# Antibody Fv substitutions against a PVC group SET domain protein

The starting design was an antibody Fv modelled against a SET domain-containing protein from the PVC group.

Target: MTLVRIEIGQSAIHGIGCFAKEPIKKGQMVWRFDEQFDRVLKKEFVNSLPAGAKENLLTYAYVSKTTGDYILSSDDTKFTNHSNTPNISCFVPDGCTGNELVCFANQDIAIGEEMTNDYRDFDVDPYDVESVINGPVSLP

Starting design: VH: EVKLVESGGDLVKPGGSLKLSCAASGFLIEYSDMSWVRQTPDKRLEWVATIFSIGGLIYYPDSVKGRFTISRDNAKNTLYLQIDSLKSEDTAIYFCARQNMKKARVYWGQGTSVTVSS VL: DIVMTQSPATLSVTPGDRVSLSCRASQTVKDNLHWYQQKSHESPRLLIKFANQLASGIPSRFSGSGSGSDFTLSINSVEPEDVGVYYCQNTYNNQLTFGGGTKLEIK

Co-folded model of the target and the binder:
Amino acid sequence: MTLVRIEIGQSAIHGIGCFAKEPIKKGQMVWRFDEQFDRVLKKEFVNSLPAGAKENLLTYAYVSKTTGDYILSSDDTKFTNHSNTPNISCFVPDGCTGNELVCFANQDIAIGEEMTNDYRDFDVDPYDVESVINGPVSLP
Amino acid sequence: EVKLVESGGDLVKPGGSLKLSCAASGFLIEYSDMSWVRQTPDKRLEWVATIFSIGGLIYYPDSVKGRFTISRDNAKNTLYLQIDSLKSEDTAIYFCARQNMKKARVYWGQGTSVTVSS
Amino acid sequence: DIVMTQSPATLSVTPGDRVSLSCRASQTVKDNLHWYQQKSHESPRLLIKFANQLASGIPSRFSGSGSGSDFTLSINSVEPEDVGVYYCQNTYNNQLTFGGGTKLEIK
Repeated sequence: MTLVRIEIGQSAIHGIGCFAKEPIKKGQMVWRFDEQFDRVLKKEFVNSLPAGAKENLLTYAYVSKTTGDYILSSDDTKFTNHSNTPNISCFVPDGCTGNELVCFANQDIAIGEEMTNDYRDFDVDPYDVESVINGPVSLP
Repeated sequence: EVKLVESGGDLVKPGGSLKLSCAASGFLIEYSDMSWVRQTPDKRLEWVATIFSIGGLIYYPDSVKGRFTISRDNAKNTLYLQIDSLKSEDTAIYFCARQNMKKARVYWGQGTSVTVSS
Repeated sequence: DIVMTQSPATLSVTPGDRVSLSCRASQTVKDNLHWYQQKSHESPRLLIKFANQLASGIPSRFSGSGSGSDFTLSINSVEPEDVGVYYCQNTYNNQLTFGGGTKLEIK
């Protein structure tokens, strides 16, 4: 659940990105998991989805390091792009919000600046299971 | 199972036109990022078009901009590439690709061959 | 457009060698660089994503490094099955441009 004003728009990183609509200070919380607002999806359900819906979900959801469940943000923060040098840091705090993800600005973020995080900080499976299943195609 | 089948490649003269098709199954192209990538006879890979799942975002390299048009028919689950004003440099195998760029994943079709010669 | 330049064009090696393949961008792409391998009669396979992240199912002898405009693919002990062409791809600024490729062959 976003705690700051954001908008989506054309990104230099990838397609659509997430941009700040207000100044954000270093150390400010910008996102937290909310059990009523965000989607929790069990592995069995995700595996049963039609291939297109499953691919879409696997694009935008993350796998919780705590539960192994798929978590899908219910707002536009799901469009937040990856960076190896992000301006947002995410982690699972002890004894807070049921041991699920929170995200903080790790530097000041200006209005109109793209917000980024490191997907490796919160996604259990940074590797794509479908790439293993759908390896190289034989060519004539 | 995700499957991409390209068709419409042919032998054409310079200045001609072709429309390539990519029939998709196992997913809905409407909700996917889709690209065309070609491989030239010297084995170079060249990106030629992308349409993002959010339908207002279409990108081309300068080498084909104004000559190539990517489109899709969601009802037929089919991606298209209209290639106009063909040049000998456009001779290649054209691949349809499903690209998840947030996760840097790609599914490739088998390609369709386009030959531009007099 | 962002131009990707790979070197060398061809690399002839003996199994067990450590090798490095270079990829340079005409402008910064930050970490939005990916490496592909293409074997004979196959479509390209993703090896490295976001400069340094090993793709799923890829052997640990492959690694990537670099950021900005200078990137390297390393194979710490080449195996005969690694024969093929290696491509870098930029995705920064929604320009999905490839390098010219490096052909890896066994002596």

Structures and outcomes alike were predictions, with no affinity measurements behind them. H: and L: mark the binder's heavy and light chains, and unprefixed residues belong to the target. Numbering is sequential along each chain.

CDR-H1, CDR-H2 and CDR-L3 gathered around the target's Q10–I16 stretch. CDR-H3 reached between H14, Y60 and Y119 and formed salt bridges with E55, D123 and D128. CDR-L1 and CDR-L2 lay by H82 and N84, while framework residues met the C-terminal tail.

Each mutant was compared with the parent, the best design up to that point.

## H:D33N and H:Y59N

Of the parent and this mutant, the parent was predicted to bind far better. H:D33 in CDR-H1 had hydrogen-bonded to H14, and H:Y59 in CDR-H2 to Q10. The substitutions removed a charge and shortened a side chain, but the mutant could not be placed reliably, so its contacts were unknown.

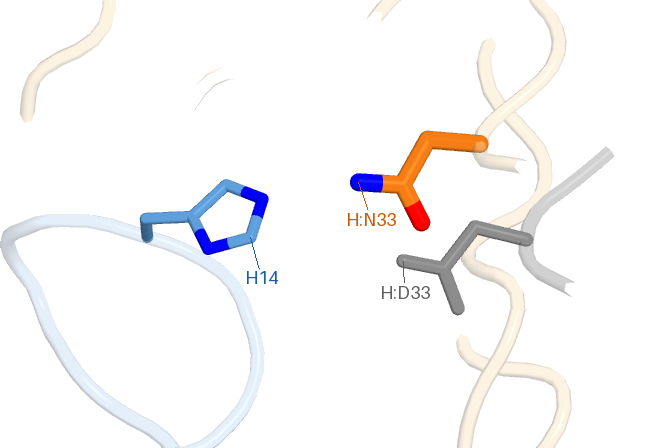
H:D33N beside H14, with the old side chain gray, the new one orange and target residues blue. Only one of the repeated predictions is pictured each time, with dashes for its possible hydrogen bonds; the text counts only contacts that most of the models share.

## H:M101G and H:K102R

These CDR-H3 substitutions shifted predicted binding favorably, and the mutant became the parent. Glycine gave up most of methionine's contact with H14. Arginine kept lysine's hydrogen bonds to N81, Y119 and the F79 and T80 backbone, and added one to the K78 backbone. H:R105 gained a salt bridge with D125, while H:N100 lost T59. Arginine's extra donors or glycine's flexibility may have helped.

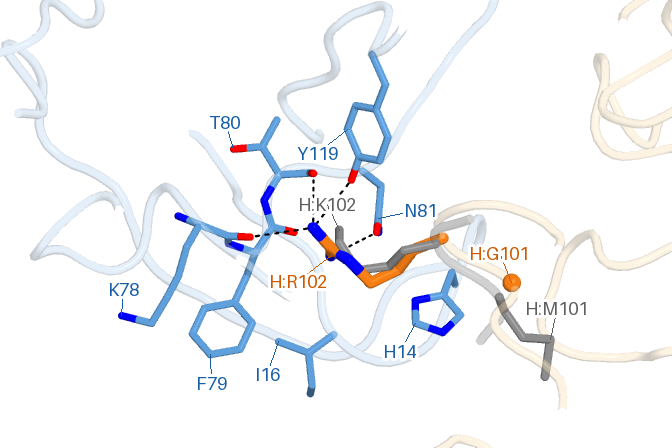
H:K102R and H:M101G with H14, K78, F79, T80, N81 and Y119.

## H:R102K and L:Q53M

Predicted binding was preserved, and the parent stayed. Lysine still hydrogen-bonded to Y119 and the K78 and T80 backbone, though not to F79 or N81. In CDR-L2, methionine replaced glutamine's hydrogen bonds to H82 and N84 with packing against H82, and still met R120. Either long, basic side chain seemed to suit H:102.

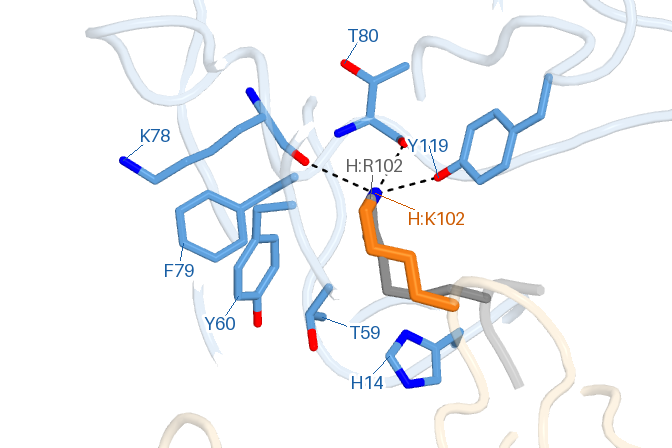
H:R102K with H14, Y60, K78, T80 and Y119.

## H:Y59E and H:R105K

This pair was predicted to be detrimental to binding. H:59 only grazed Q10, before and after. In CDR-H3, lysine lay against D128, losing arginine's salt bridge with D125 and its contact with Y127. Arginine's longer reach and flat guanidinium may have fitted this acidic, aromatic patch better.

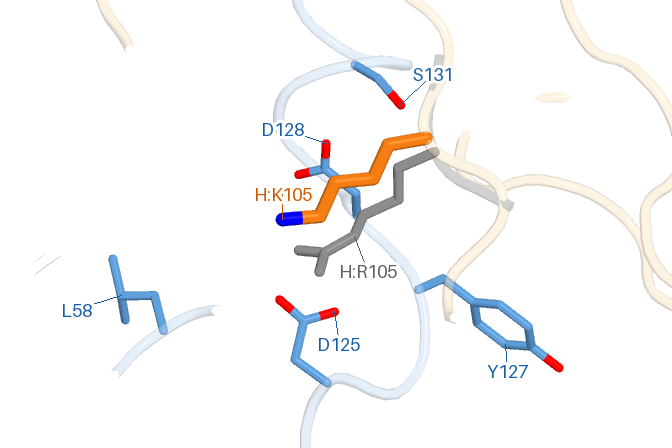
H:R105K with D125, Y127 and D128.

## H:R102M and L:Q53Y

This mutant was predicted to be a far worse binder. Methionine touched H82 and Y119 but made none of arginine's hydrogen bonds, and the H:R105 salt bridge with D125 disappeared. Tyrosine exchanged glutamine's hydrogen bonds for one to R120 and rested against H82 and Y127. The lack of a side-chain donor at H:102 was a plausible cause.

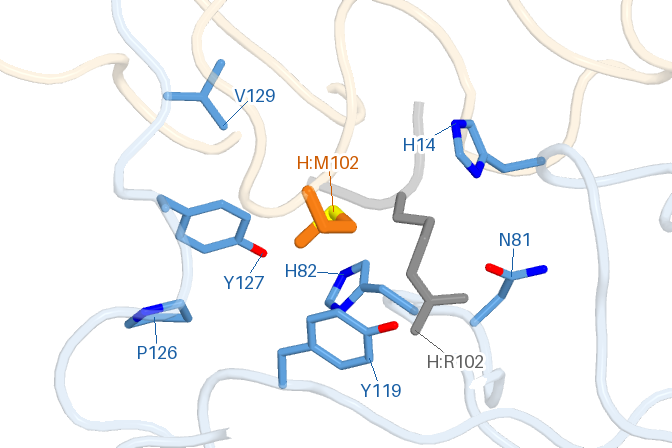
H:R102M with H14, N81, H82 and Y119.

## H:I54V and H:R102K

Adding these substitutions was expected to leave binding about the same, and the parent stayed. The smaller valine in CDR-H2 kept I16 and F79 but lost Y60. Lysine again bonded to Y119 and the K78 and T80 backbone, supporting the idea that it could stand in for arginine.

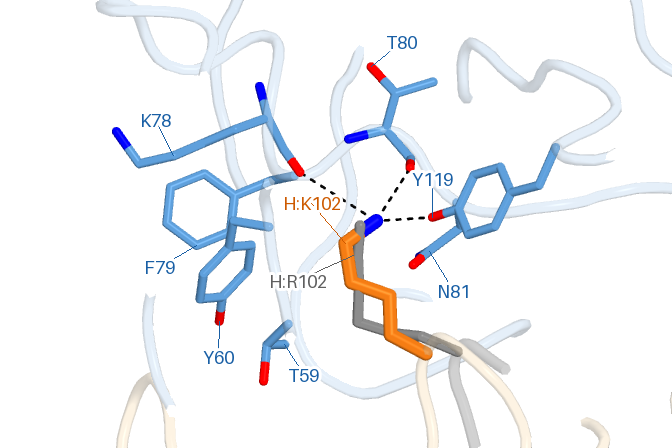
H:R102K with Y60, K78, F79, T80 and Y119.

## L:D31Q and L:Q53E

Between this mutant and the parent, the predictions favored the parent. In CDR-L1, glutamine still touched N84 but lost aspartate's hydrogen bond to its backbone. Glutamate at L:53 lost the bonds to H82 and N84 and brought a negative charge close to D125. Both lost bonds and repulsion may have contributed.

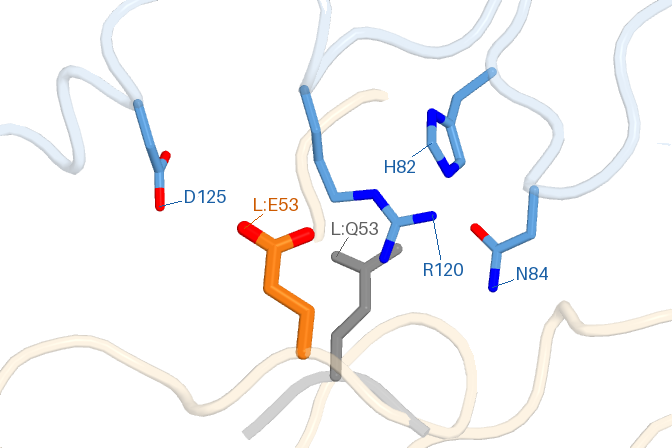
L:Q53E with H82, N84, R120 and D125.

## H:D33K and L:N32S

Placed in the parent, this pair shifted predicted binding sharply for the worse, and no dependable model of the complex emerged. L:N32 in CDR-L1 had only brushed I13, whereas H:D33 had hydrogen-bonded to H14. Both mutants lacking that aspartate fared badly, suggesting that it mattered, although each carried another substitution.

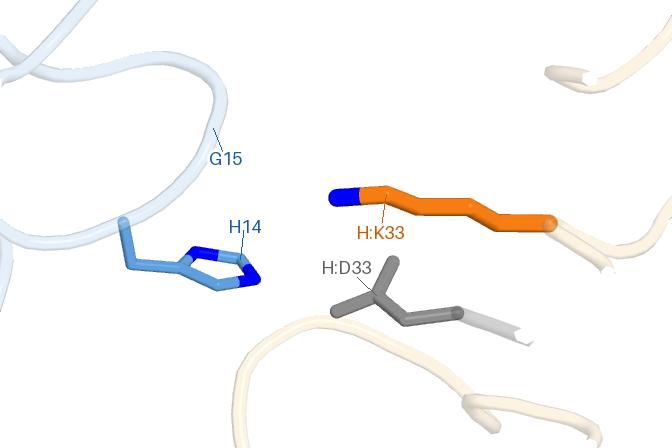
H:D33K beside H14 and G15, with the mutant laid onto the parent's pose.

## H:R102F and L:N32V

Predicted binding was impaired. Phenylalanine retained only contact with Y119, and H:R105 lost D125 and Y127. Valine made fuller contact with I13 than asparagine had. An aromatic ring apparently could not replace the hydrogen bonding at H:102.

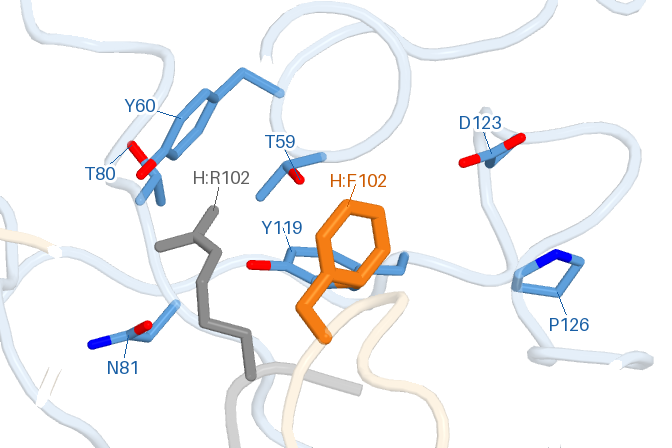
H:R102F with Y60, T80, N81 and Y119.

## H:R102A and L:Q53E

For predicted binding, this combination was strongly detrimental, and the mutant's position on the target was uncertain. Alanine lacked arginine's reach and donors, while glutamate reintroduced an acid at a position that had lain near D125. Either could have contributed.

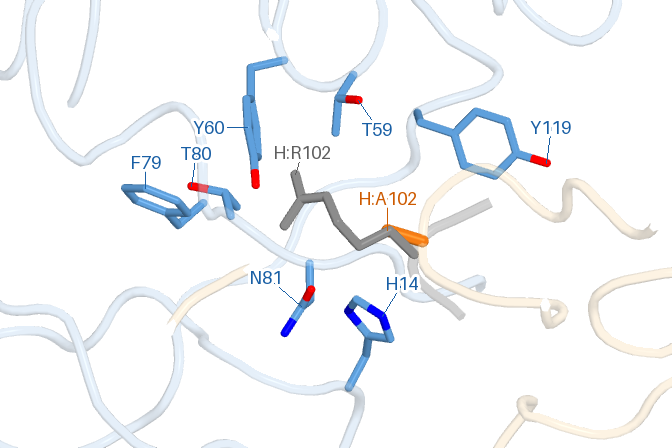
H:R102A with H14, Y60, F79, T80, N81 and Y119.

## H:F52Y and L:Q53W

This mutant was predicted to be a better binder and became the parent. Tyrosine in CDR-H2 lay against H14 and G15, as phenylalanine had. Tryptophan gave up glutamine's hydrogen bonds but spread across H82, R120 and P126. L:N52 gained a hydrogen bond to R120, and H:K103 one to the A61 backbone. A broad ring suits histidine and arginine neighbors, though its effect was not isolated.

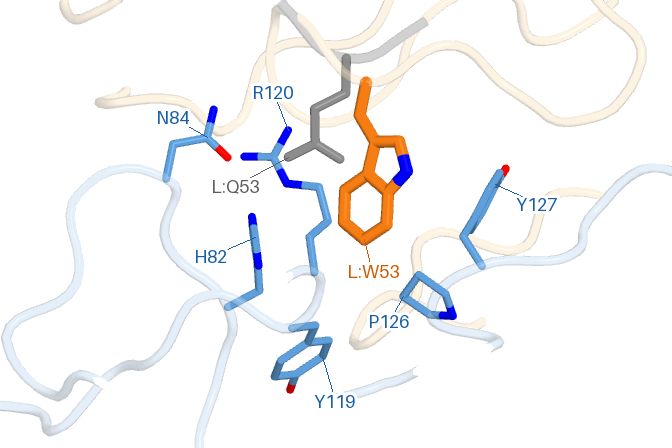
L:Q53W with H82, N84, R120 and P126.

## H:R102L and L:K49I

Adding this pair was expected to weaken binding. Leucine touched H14 and Y60 but lost arginine's hydrogen bonds, and the Fv shifted on the target. At framework position L:49, isoleucine met Y127 as lysine had. The result again suggested that nonpolar bulk was insufficient at H:102.

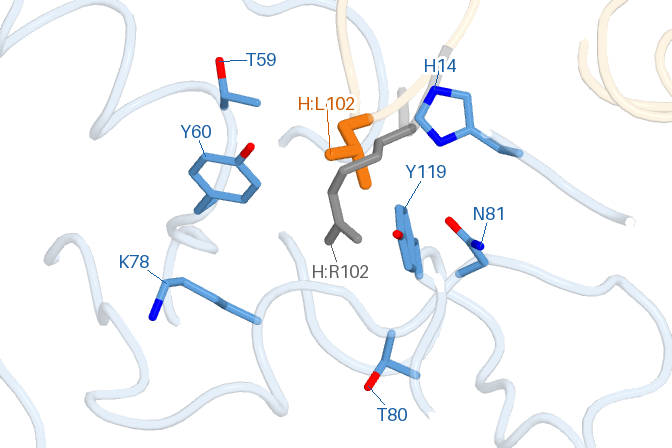
H:R102L with H14, Y60, K78, T80 and Y119.

## H:E30D and H:Y107N

Of the two designs, the mutant was the better predicted binder, and it became the parent. H:30 in CDR-H1 made no lasting target contact with either side chain. In CDR-H3, H:Y107 had none in the parent, and asparagine only skimmed N134. These contacts did not explain the gain. Elsewhere, H:Y31 met N56, H:D33 added packing against H14, and L:K49 formed a salt bridge with D125, so the effect may have been indirect.

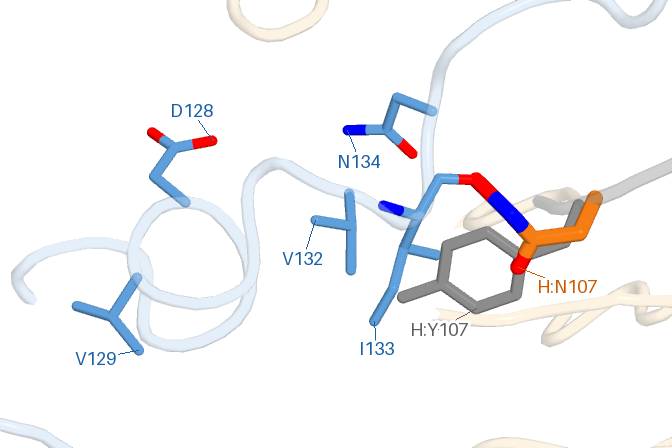
H:Y107N with V132, I133 and N134.

## H:Y52F and L:W53M

These substitutions shifted predicted binding unfavorably. Phenylalanine kept tyrosine's contacts with H14 and G15. Methionine held R120 and reached Y127 but lost H82 and Y119, and the L:K49 salt bridge with D125 disappeared. Losing the broad ring was a plausible cause, although a role for the H:Y52 hydroxyl could not be excluded.

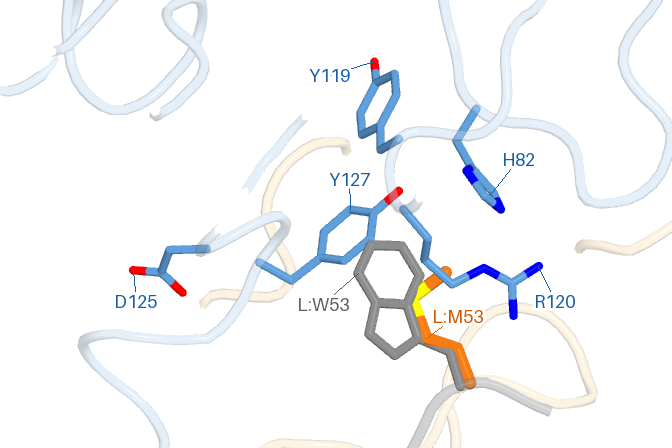
L:W53M with H82, Y119, R120, D125 and Y127.

## The final design

The best design carried H:E30D, H:F52Y, H:M101G, H:K102R, H:Y107N and L:Q53W. It was predicted to bind far better than the starting design, with a confidently modelled interface.

Final design: VH: EVKLVESGGDLVKPGGSLKLSCAASGFLIDYSDMSWVRQTPDKRLEWVATIYSIGGLIYYPDSVKGRFTISRDNAKNTLYLQIDSLKSEDTAIYFCARQNGRKARVNWGQGTSVTVSS VL: DIVMTQSPATLSVTPGDRVSLSCRASQTVKDNLHWYQQKSHESPRLLIKFANWLASGIPSRFSGSGSGSDFTLSINSVEPEDVGVYYCQNTYNNQLTFGGGTKLEIK

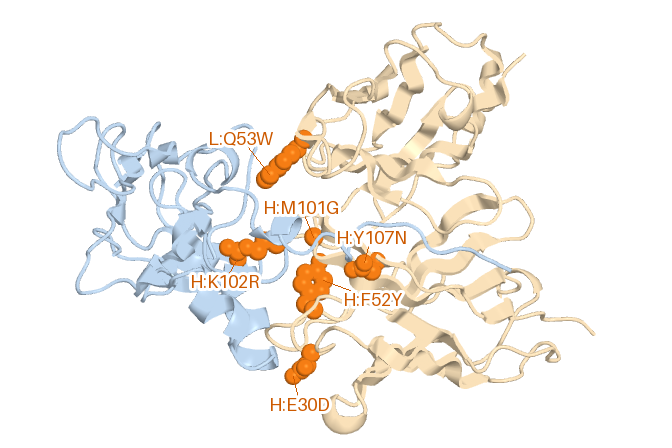
The whole final complex, with the target pale blue, the binder pale orange and side chains that differ from the start as orange spheres.

## What the predictions favored

Because substitutions came in pairs, these preferences were inferences. The clearest was for a long, basic donor at H:102, arginine or lysine, reaching Y119 and the K78 and T80 backbone. Every mutant with a nonpolar residue there fared worse.

Around H14, the predictions favored keeping aspartate at H:33 and an aromatic ring at H:52, with a branched hydrophobe at H:54 against I16 and F79. Tyrosine at H:59 reached Q10, and both mutants that replaced it lost ground.

On the light chain, they favored tryptophan at L:53 across H82 and R120, alongside H:Y52, and aspartate at L:31 beside N84. Basic residues complemented the target's acids: H:R98 at E55, H:K103 at D123 and L:K49 at D125, with H:R105 against Y127. Framework contacts with P136–L139 persisted but went untested.

The main things to avoid were removing the donor at H:102, replacing H:D33, and placing an acid at L:53 near D125.